Researcher: The target is an antitoxin Xre/MbcA/ParS-like toxin-binding domain-containing protein from Alphaproteobacteria: MLAAFLDDIREGDMIAPRRMAERLRLPMTRLSRLAHLNRNTMTTHPGSPAVQAKLGEIARIIARAADLAGDEGKAIIWFKHQPLPGFGKTPEELVEDGHADIVIEDLDRMAAGVYS

The starting antibody Fv, with heavy (HC) and light (LC) chains each numbered sequentially, is: VH: QVQLVQSGAEVKKPGSSVKVSCKASGGSFSRSPVSWVRQAPGQGLEWMGWIIARYGLTNYAQKFQGRVIITADESSNTAYMELNSLKSEDTAVYYCAKEGVKRSSSGDTYTYGFFRIWGQGTMVTVSS VL: DIVLTQTPLSLPVSLGDQASISCRSSQSLEDFFGNYFLHWYLQKPGQSPKLLIYKVSNRASGVPDRFSGSGSGTDFTLKISRVEAEDLGVYFCSQSGASSGPTFGAGTKLELK

Folding the sequences together gives this model.
């Protein structure tokens, strides 16, 4: 499940922004805004450490949600459309606002655990 | 152990405003939500909103949207709830609350949505 | 808006009785990941609420095992196997899964006959 998503967005060892945009069903302009990247840099230097780090953060959120949901498709729907409990904003909106860490913390809250 | 200490009771006239403080001690305050919950005498609990101090992010219950302002001062570990245009129906005890929850026996993680840590409450009386 | 309806609103008991309190939600509380964020609090006179049960059936630290919670979908129950004097007070259910924020039931007063 998780490996399939990561394999689908990669070309060789690197995240391919075009594949990631296709998988998330986002225009490239939306993916760049979501990742806080210059669009030209993302398209012309996709393998750069900066591009890979920012896309990797989003990919990690999707992968963790897919593990919890048991389904990559559900994770993408959740990311794009499901406002977080008590926040009134979707994970996509929070990530675009610079709050990917809040989304990651929310996923950690959902994970099974002692005293959870 | 986080403890929440609130400001003292207040008596207000209709149409005025009140600002209640909630000071946290004994732990990390700024990265987890602080909620405000009120309880009219003899009545149930009503969530008003929350703030995450580090990010200045707020969300308000629809009933209070436009009347409540929740703020925080991260340097003093203090959150504030201001309620404007007071009516007699706003007479209540106002609580701040937050959750600090361990996810495993070996680590600590904060969670949202179930309140383990409550302030002592602040009685606000609105009388005509 | 998720409305939680508690029954009964008042529950007179003798010490040692079994007590059962119902919480019914206006819509399913199952979240996107299959979890239920439904919780129970006890408020004793003059005190702040205290968490008893979180996520349907998990006892908070320090809560005796005579308290148990169960349920799914829209129907949830708190049970006390043998009521003690320290258990008297008002019990609230609460949900925290809604994007609009948590809501609470109206409360059930557990009191001596």
């Amino acid at each position: 499940m998780l490996a399939a998503f990561l394999d689908d967005i990669r070309e060789g060892d690197m995240i391919a922004p075009r594949r990631m945009a296709e998988r998330l069903r986002l225009p490239m302009t939306r993916l760049s805004r979501l990742a806080h990247l210059n669009r030209n840099t993302m398209t012309t230097h996709p393998g750069s450490p900066a591009v890979q780090a920012k896309l990797g953060e989003i990919a990690r959120i999707i992968a963790r949600a897919a593990d919890l949901a048991g389904d990559e498709g559900k994770a993408i729907i959740w990311f794009k459309h499901q406002p977080l409990p008590g926040f009134g904003k979707t994970p996509e909106e929070l990530v675009e606002d610079g709050h990917a860490d809040i989304v990651i913390e929310d996923l950690d809250r959902m994970a099974a655990g002692v005293y959870s | 152990q986080v403890q929440l200490v609130q400001s003292g009771a207040e008596v207000k006239k209709p149409g005025s405003s009140v600002k209640v403080s909630c000071k946290a001690s004994g732990g990390s305050f700024s990265r987890s939500p602080v909620s405000w919950v009120r309880q009219a005498p003899g009545q149930g609990l009503e969530w008003m909103g929350w703030i995450i101090a580090r990010y200045g992010l707020t969300n308000y219950a629809q009933k209070f949207q436009g009347r409540v302002i929740i703020t925080a001062d991260e340097s003093s570990n203090t959150a504030y709830m201001e309620l404007n245009s007071l009516k007699s129906e706003d007479t209540a005890v106002y609580y701040c609350a937050k959750e600090g929850v361990k996810r495993s026996s070996s680590g600590d993680t904060y969670t949202y949505g179930f309140f383990r840590i409550w302030g002592q409450g602040t009685m606000v009386t609105v009388s005509s | 808006d998720i409305v939680l309806t508690q029954t009964p609103l008042s529950l007179p008991v003798s010490l040692g009785d079994q007590a059962s309190i119902s919480c019914r939600s206006s819509q399913s509380l199952e979240d996107f990941f299959g979890n239920y964020f439904l919780h129970w609090y006890l408020q004793k006179p003059g005190q702040s609420p205290k968490l008893l049960i979180y996520k349907v059936s998990n006892r908070a630290s320090g809560v005796p095992d005579r308290f148990s919670g169960s349920g799914s979908g829209t129907d949830f129950t708190l049970k006390i196997s043998r009521v003690e004097a320290e258990d008297l007070g008002v019990y609230f259910c609460s949900q925290s899964g809604a994007s609009s924020g948590p809501t609470f039931g109206a409360g059930t007063k557990l009191e001596l006959k």

Modeller: All structures and binding outcomes here are computed predictions, not measurements.

Researcher: Claim: LC F32L, in CDR-L1, makes a better binder than the starting baseline. Agree or disagree?

Modeller: Disagree; it is predicted to bind worse. LC Phe32 rests against target Lys74, Ile77, Trp78 and Gln82. Leucine adds a backbone hydrogen bond to Gln82 but loses Lys74, suggesting the broader ring covers this patch better.

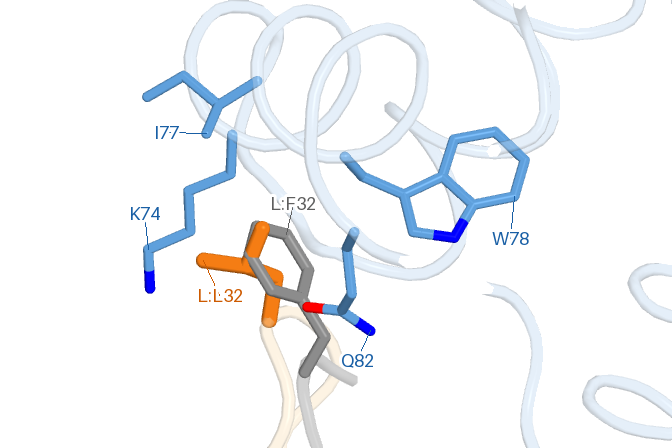
LC F32L beside target Lys74, Ile77, Trp78 and Gln82, with the old side chain gray, the new orange and the target blue. Here and below, any dashes link polar atoms that lie close in one sampled model; the text goes by what most predictions agree on, which may be fewer bonds.

Researcher: With HC R116M in CDR-H3, is the complex more or less stable?

Modeller: About equally stable, as modelled. Arginine lies against target Tyr115, while methionine only grazes Tyr115 and Ser116. Neither the charge nor the closer contact seems essential.

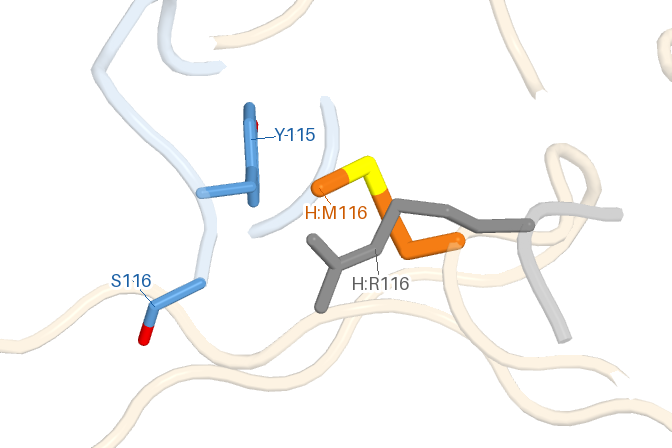
HC R116M with target Tyr115 and Ser116.

Researcher: Does LC D31Q, in CDR-L1, bring stronger binding?

Modeller: No, predicted binding weakens. Aspartate brushes target Met110, and glutamine brushes Pro85 instead. Such faint contacts don't explain the loss.

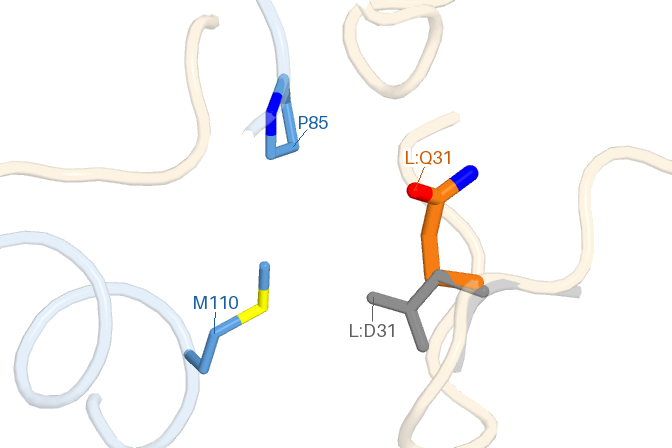
LC D31Q with target Pro85 and Met110.

Researcher: How does LC N35Q, in the same loop, affect the bound state?

Modeller: Its computed stability is essentially unaltered. The longer amide turns a glancing touch on target Met110 into packing, without evident benefit.

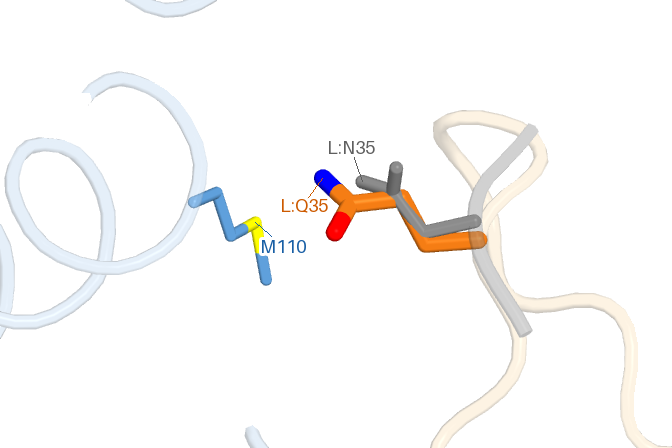
LC N35Q with target Met110.

Researcher: If we swap in HC Y55L, HC K102I and LC D31V, does the binder hold on differently?

Modeller: Yes, its predicted hold is far weaker, with no reliable pose. In the baseline, HC Tyr55 hydrogen-bonds to target Asp101 and contacts Ile102, and HC Lys102 lies against target Tyr115. Leucine cannot make that hydrogen bond, but any of the three substitutions could be responsible.

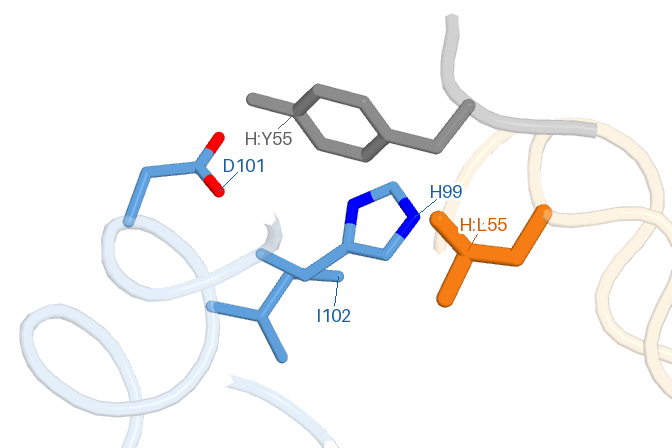
HC Y55L with target His99, Asp101 and Ile102.

Researcher: Does HC R31K, in CDR-H1, help or hurt?

Modeller: Neither, in the prediction. Arginine's salt bridge to target Glu105 fades to a marginal contact with lysine, so that pairing seems dispensable.

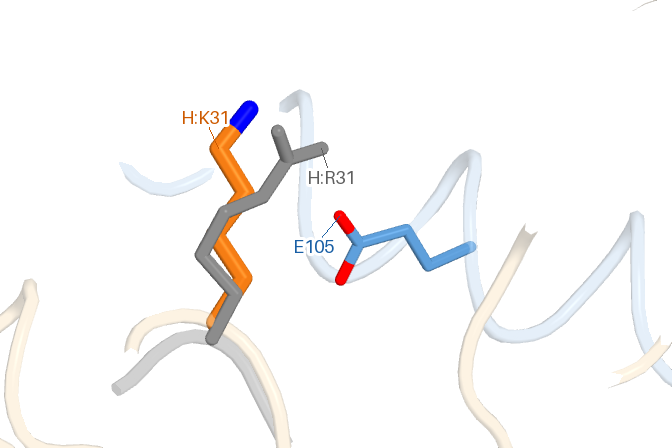
HC R31K with target Glu105.

Researcher: Claim: HC Y112R with LC K55E and LC S61T beats the baseline. Agree?

Modeller: Disagree; predicted binding is far worse, and the pose is uncertain. HC Tyr112 lies against target Arg109, where another arginine might be repelled. The two CDR-L2 residues have no consistent baseline contacts, though this step cannot clear them.

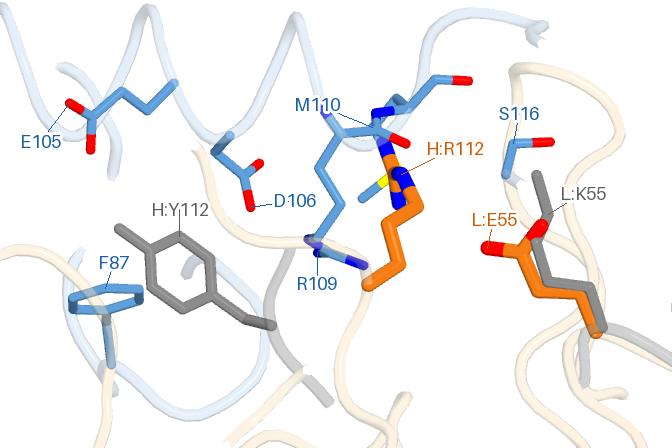
HC Y112R and LC K55E laid onto the baseline pose, near target Glu105, Asp106, Arg109 and Met110.

Researcher: Is the complex more or less stable with HC I52D, HC Y112F and LC F32L?

Modeller: Far less stable in the prediction, which finds no convincing pose. LC F32L is unfavorable alone. Aspartate also puts a charge where HC Ile52 meets hydrophobic target Phe87, and HC Tyr112 loses its hydroxyl near target Arg109. Their shares cannot be separated.

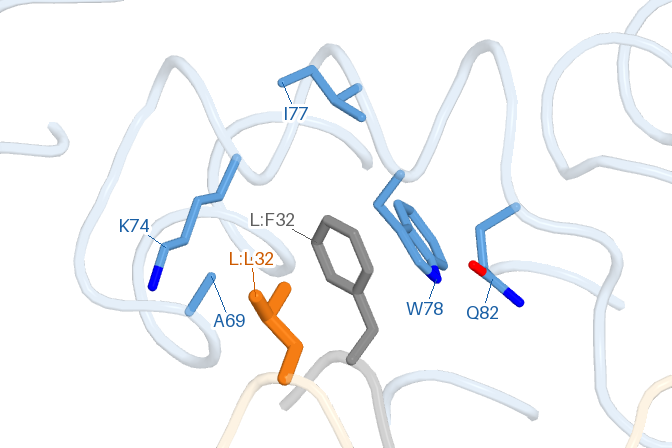
LC F32L laid onto the baseline pose, with target Ala69, Lys74, Ile77, Trp78 and Gln82.

Researcher: Do HC L57S, LC F32I and LC F37D strengthen binding?

Modeller: No, computed binding falls sharply, leaving no dependable pose. HC Leu57 skims target His99 and Ile102, LC Phe32 covers the patch around target Trp78, and LC Phe37 meets target Met110. Shrinking all three while introducing a charge plausibly strips away too much hydrophobic contact.

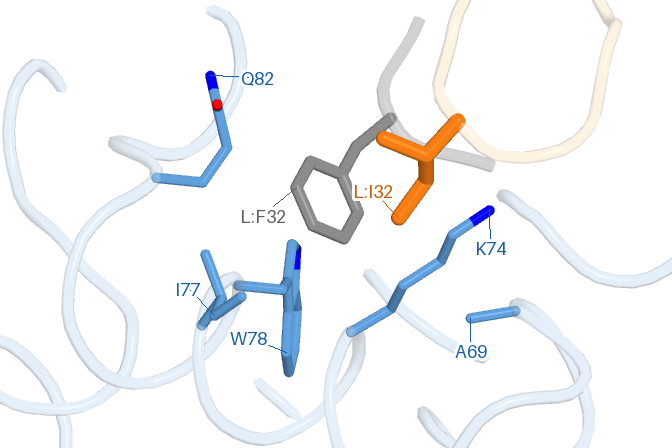
LC F32I laid onto the baseline pose, with target Ala69, Lys74, Ile77, Trp78 and Gln82.

Researcher: What does HC Y55H, in CDR-H2, do to the bound state?

Modeller: It is predicted to stabilise it, and this becomes the baseline. Histidine keeps tyrosine's hydrogen bond to target Asp101 and contact with Ile102, and adds packing and a hydrogen bond with His99. A compact ring able to donate and accept hydrogen bonds seems to suit this partly polar spot.

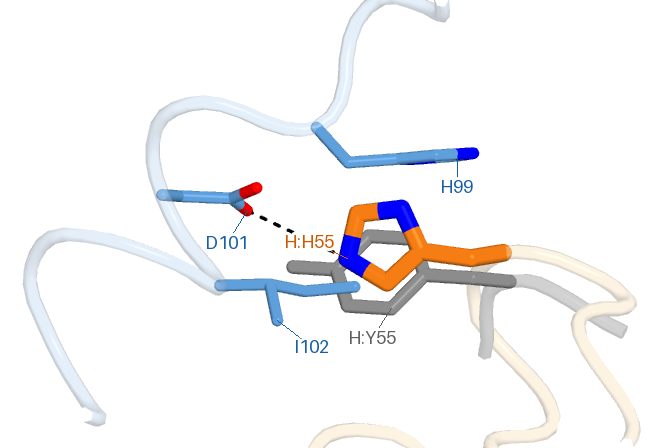
HC Y55H with target His99, Asp101 and Ile102.

Researcher: If we swap in LC F33L, in CDR-L1, does the hold change?

Modeller: Yes, the modelled hold is much weaker. LC Phe33 fills a hydrophobic pocket of target Ala65, Leu68, Ala69, Trp78, Leu107 and Met110. Leucine reaches only Leu68, Ala69 and Met110, the pose shifts, and HC His55 loses its hydrogen bonds. The ring appears to anchor the wider interface.

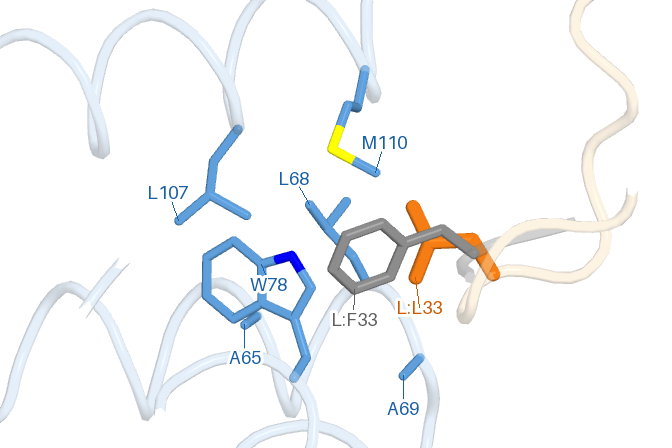
LC F33L with target Ala65, Leu68, Ala69, Trp78, Leu107 and Met110.

Researcher: Do HC I52L, LC D31L and LC S99P together help or hurt?

Modeller: They help predicted binding, and all three enter the baseline. HC Leu52 keeps target Phe87 and adds Ile102. LC Leu31 settles against target Met110, which aspartate only brushed. In CDR-L3, LC Pro99 retains serine's contact with target Pro83 and backbone bonds to Gly86 and Gly88, adding one to Phe87. HC His55 loses its hydrogen bond to target His99. Better hydrophobic fit and a stiffer loop may contribute, but no substitution is isolated.

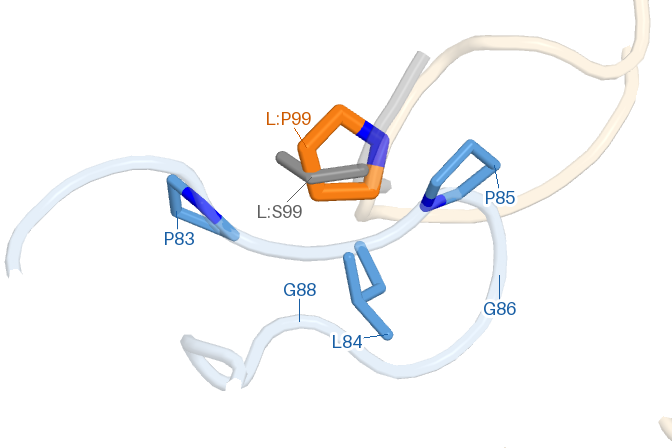
LC S99P with target Pro83, Leu84, Pro85, Gly86 and Gly88.

Researcher: Claim: LC Y36T, in CDR-L1, improves on the baseline. Agree?

Modeller: Agree; it is predicted to bind better and is carried forward. Neither residue steadily touches the target, so the effect is probably indirect. In CDR-H3, HC Tyr110 gains target Asp108, Arg109 and Ala112, while HC Val101 and HC Lys102 give up backbone contacts with the target.

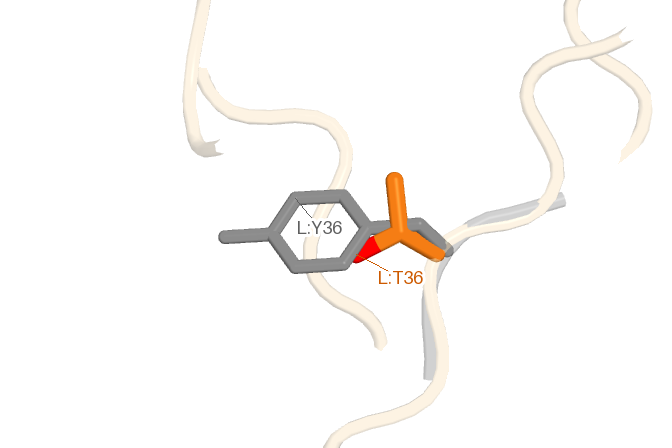
LC Y36T, with no target residue close enough to draw.

Researcher: With LC G97A in CDR-L3, is the complex more or less stable?

Modeller: Less stable, as computed. Both residues merely graze target Pro85. Elsewhere, HC Arg54 loses its salt bridge to target Glu105, and HC Tyr110 leaves target Asp108 and Arg109. The added methyl may restrict the loop, though local contacts don't show why.

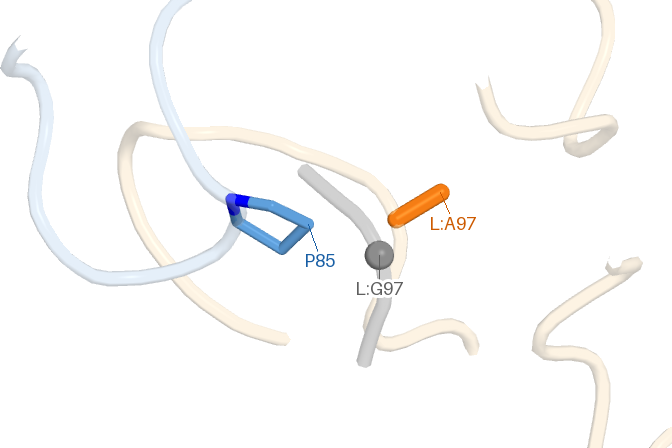
LC G97A with target Pro85.

Researcher: Does HC G107S, in CDR-H3, bring stronger binding?

Modeller: No, predicted binding weakens. Neither residue makes lasting target contact, yet the same HC Arg54 and HC Tyr110 interactions disappear. Glycine may permit a loop shape that serine disfavors.

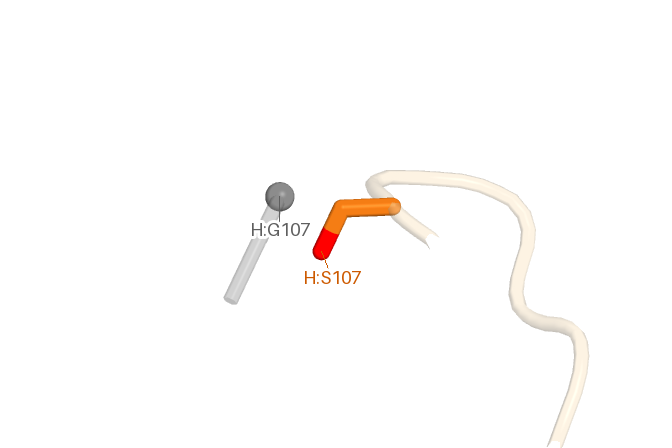
HC G107S, with no target residue near enough to draw.

Researcher: How do HC S30G, LC N35Q and LC G97A affect the bound state?

Modeller: They are predicted to destabilise it. HC position 30, in CDR-H1, stays out of steady contact, and LC Gln35 preserves asparagine's packing and hydrogen bond with target Met110. Those HC Arg54 and HC Tyr110 interactions vanish again, as with LC G97A alone, which could account for the decline.

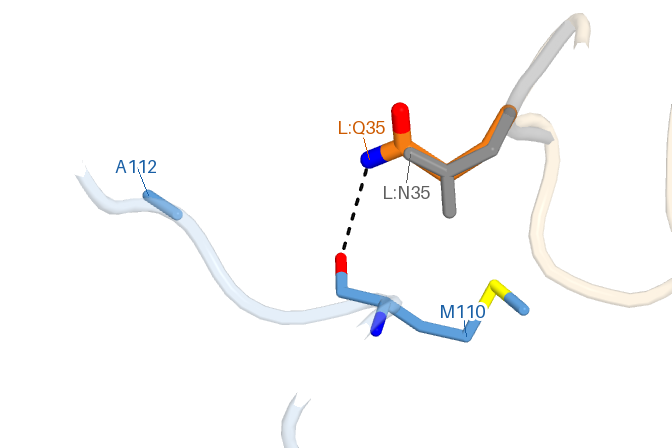
LC N35Q with target Met110 and Ala112.

Researcher: If we swap in HC T109K, in CDR-H3, does the hold change?

Modeller: Yes, the predicted hold loosens. Threonine skims target Glu105, and lysine, despite its complementary charge, finds no steady partner. The HC Arg54 salt bridge goes, and HC Tyr110 leaves target Arg109 and Ala112, suggesting a disturbed loop.

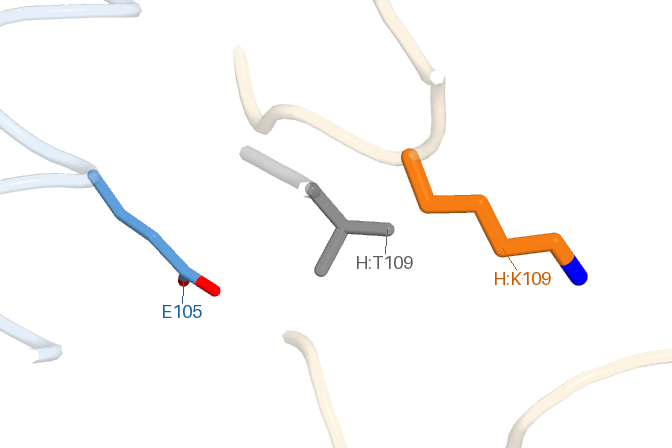
HC T109K with target Glu105.

Researcher: Which design comes out best overall?

Modeller: The one carrying HC I52L, HC Y55H, LC D31L, LC Y36T and LC S99P. It has a confident modelled interface and is predicted to bind far better than the start.

Its sequence is: VH: QVQLVQSGAEVKKPGSSVKVSCKASGGSFSRSPVSWVRQAPGQGLEWMGWILARHGLTNYAQKFQGRVIITADESSNTAYMELNSLKSEDTAVYYCAKEGVKRSSSGDTYTYGFFRIWGQGTMVTVSS VL: DIVLTQTPLSLPVSLGDQASISCRSSQSLELFFGNTFLHWYLQKPGQSPKLLIYKVSNRASGVPDRFSGSGSGTDFTLKISRVEAEDLGVYFCSQSGAPSGPTFGAGTKLELK

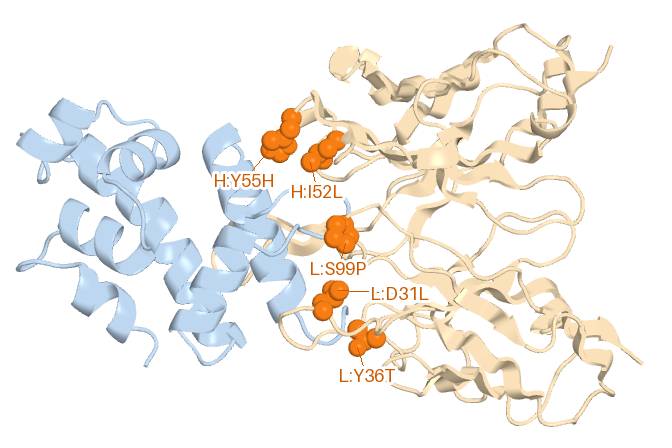
The whole final complex, target pale blue and binder pale orange, with side chains that differ from the start as orange spheres.

Researcher: What does this target want from a binder?

Modeller: The predictions favor aromatic rings on its hydrophobic helical surface: LC Phe33 in the pocket between target Leu68, Trp78 and Met110, and LC Phe32 beside Trp78. LC Leu31 and LC Phe37 add nonpolar cover for target Met110. The target loop from Pro83 to Gly88 takes backbone hydrogen bonds from CDR-L3, while HC Trp50 and HC Leu52 pack against target Phe87.

Near target His99 and Asp101, they favor a small hydrogen-bonding ring, HC His55. Better predicted binding also accompanies HC Arg54 pairing with target Glu105 and HC Tyr110 lying across target Arg109, though neither is varied directly.

They disfavor leucine in place of LC Phe32 or LC Phe33, replacing LC Gly97 or HC Gly107, and lysine at HC position 109. Charges on hydrophobic contacts also look risky, though that evidence comes only from combined substitutions.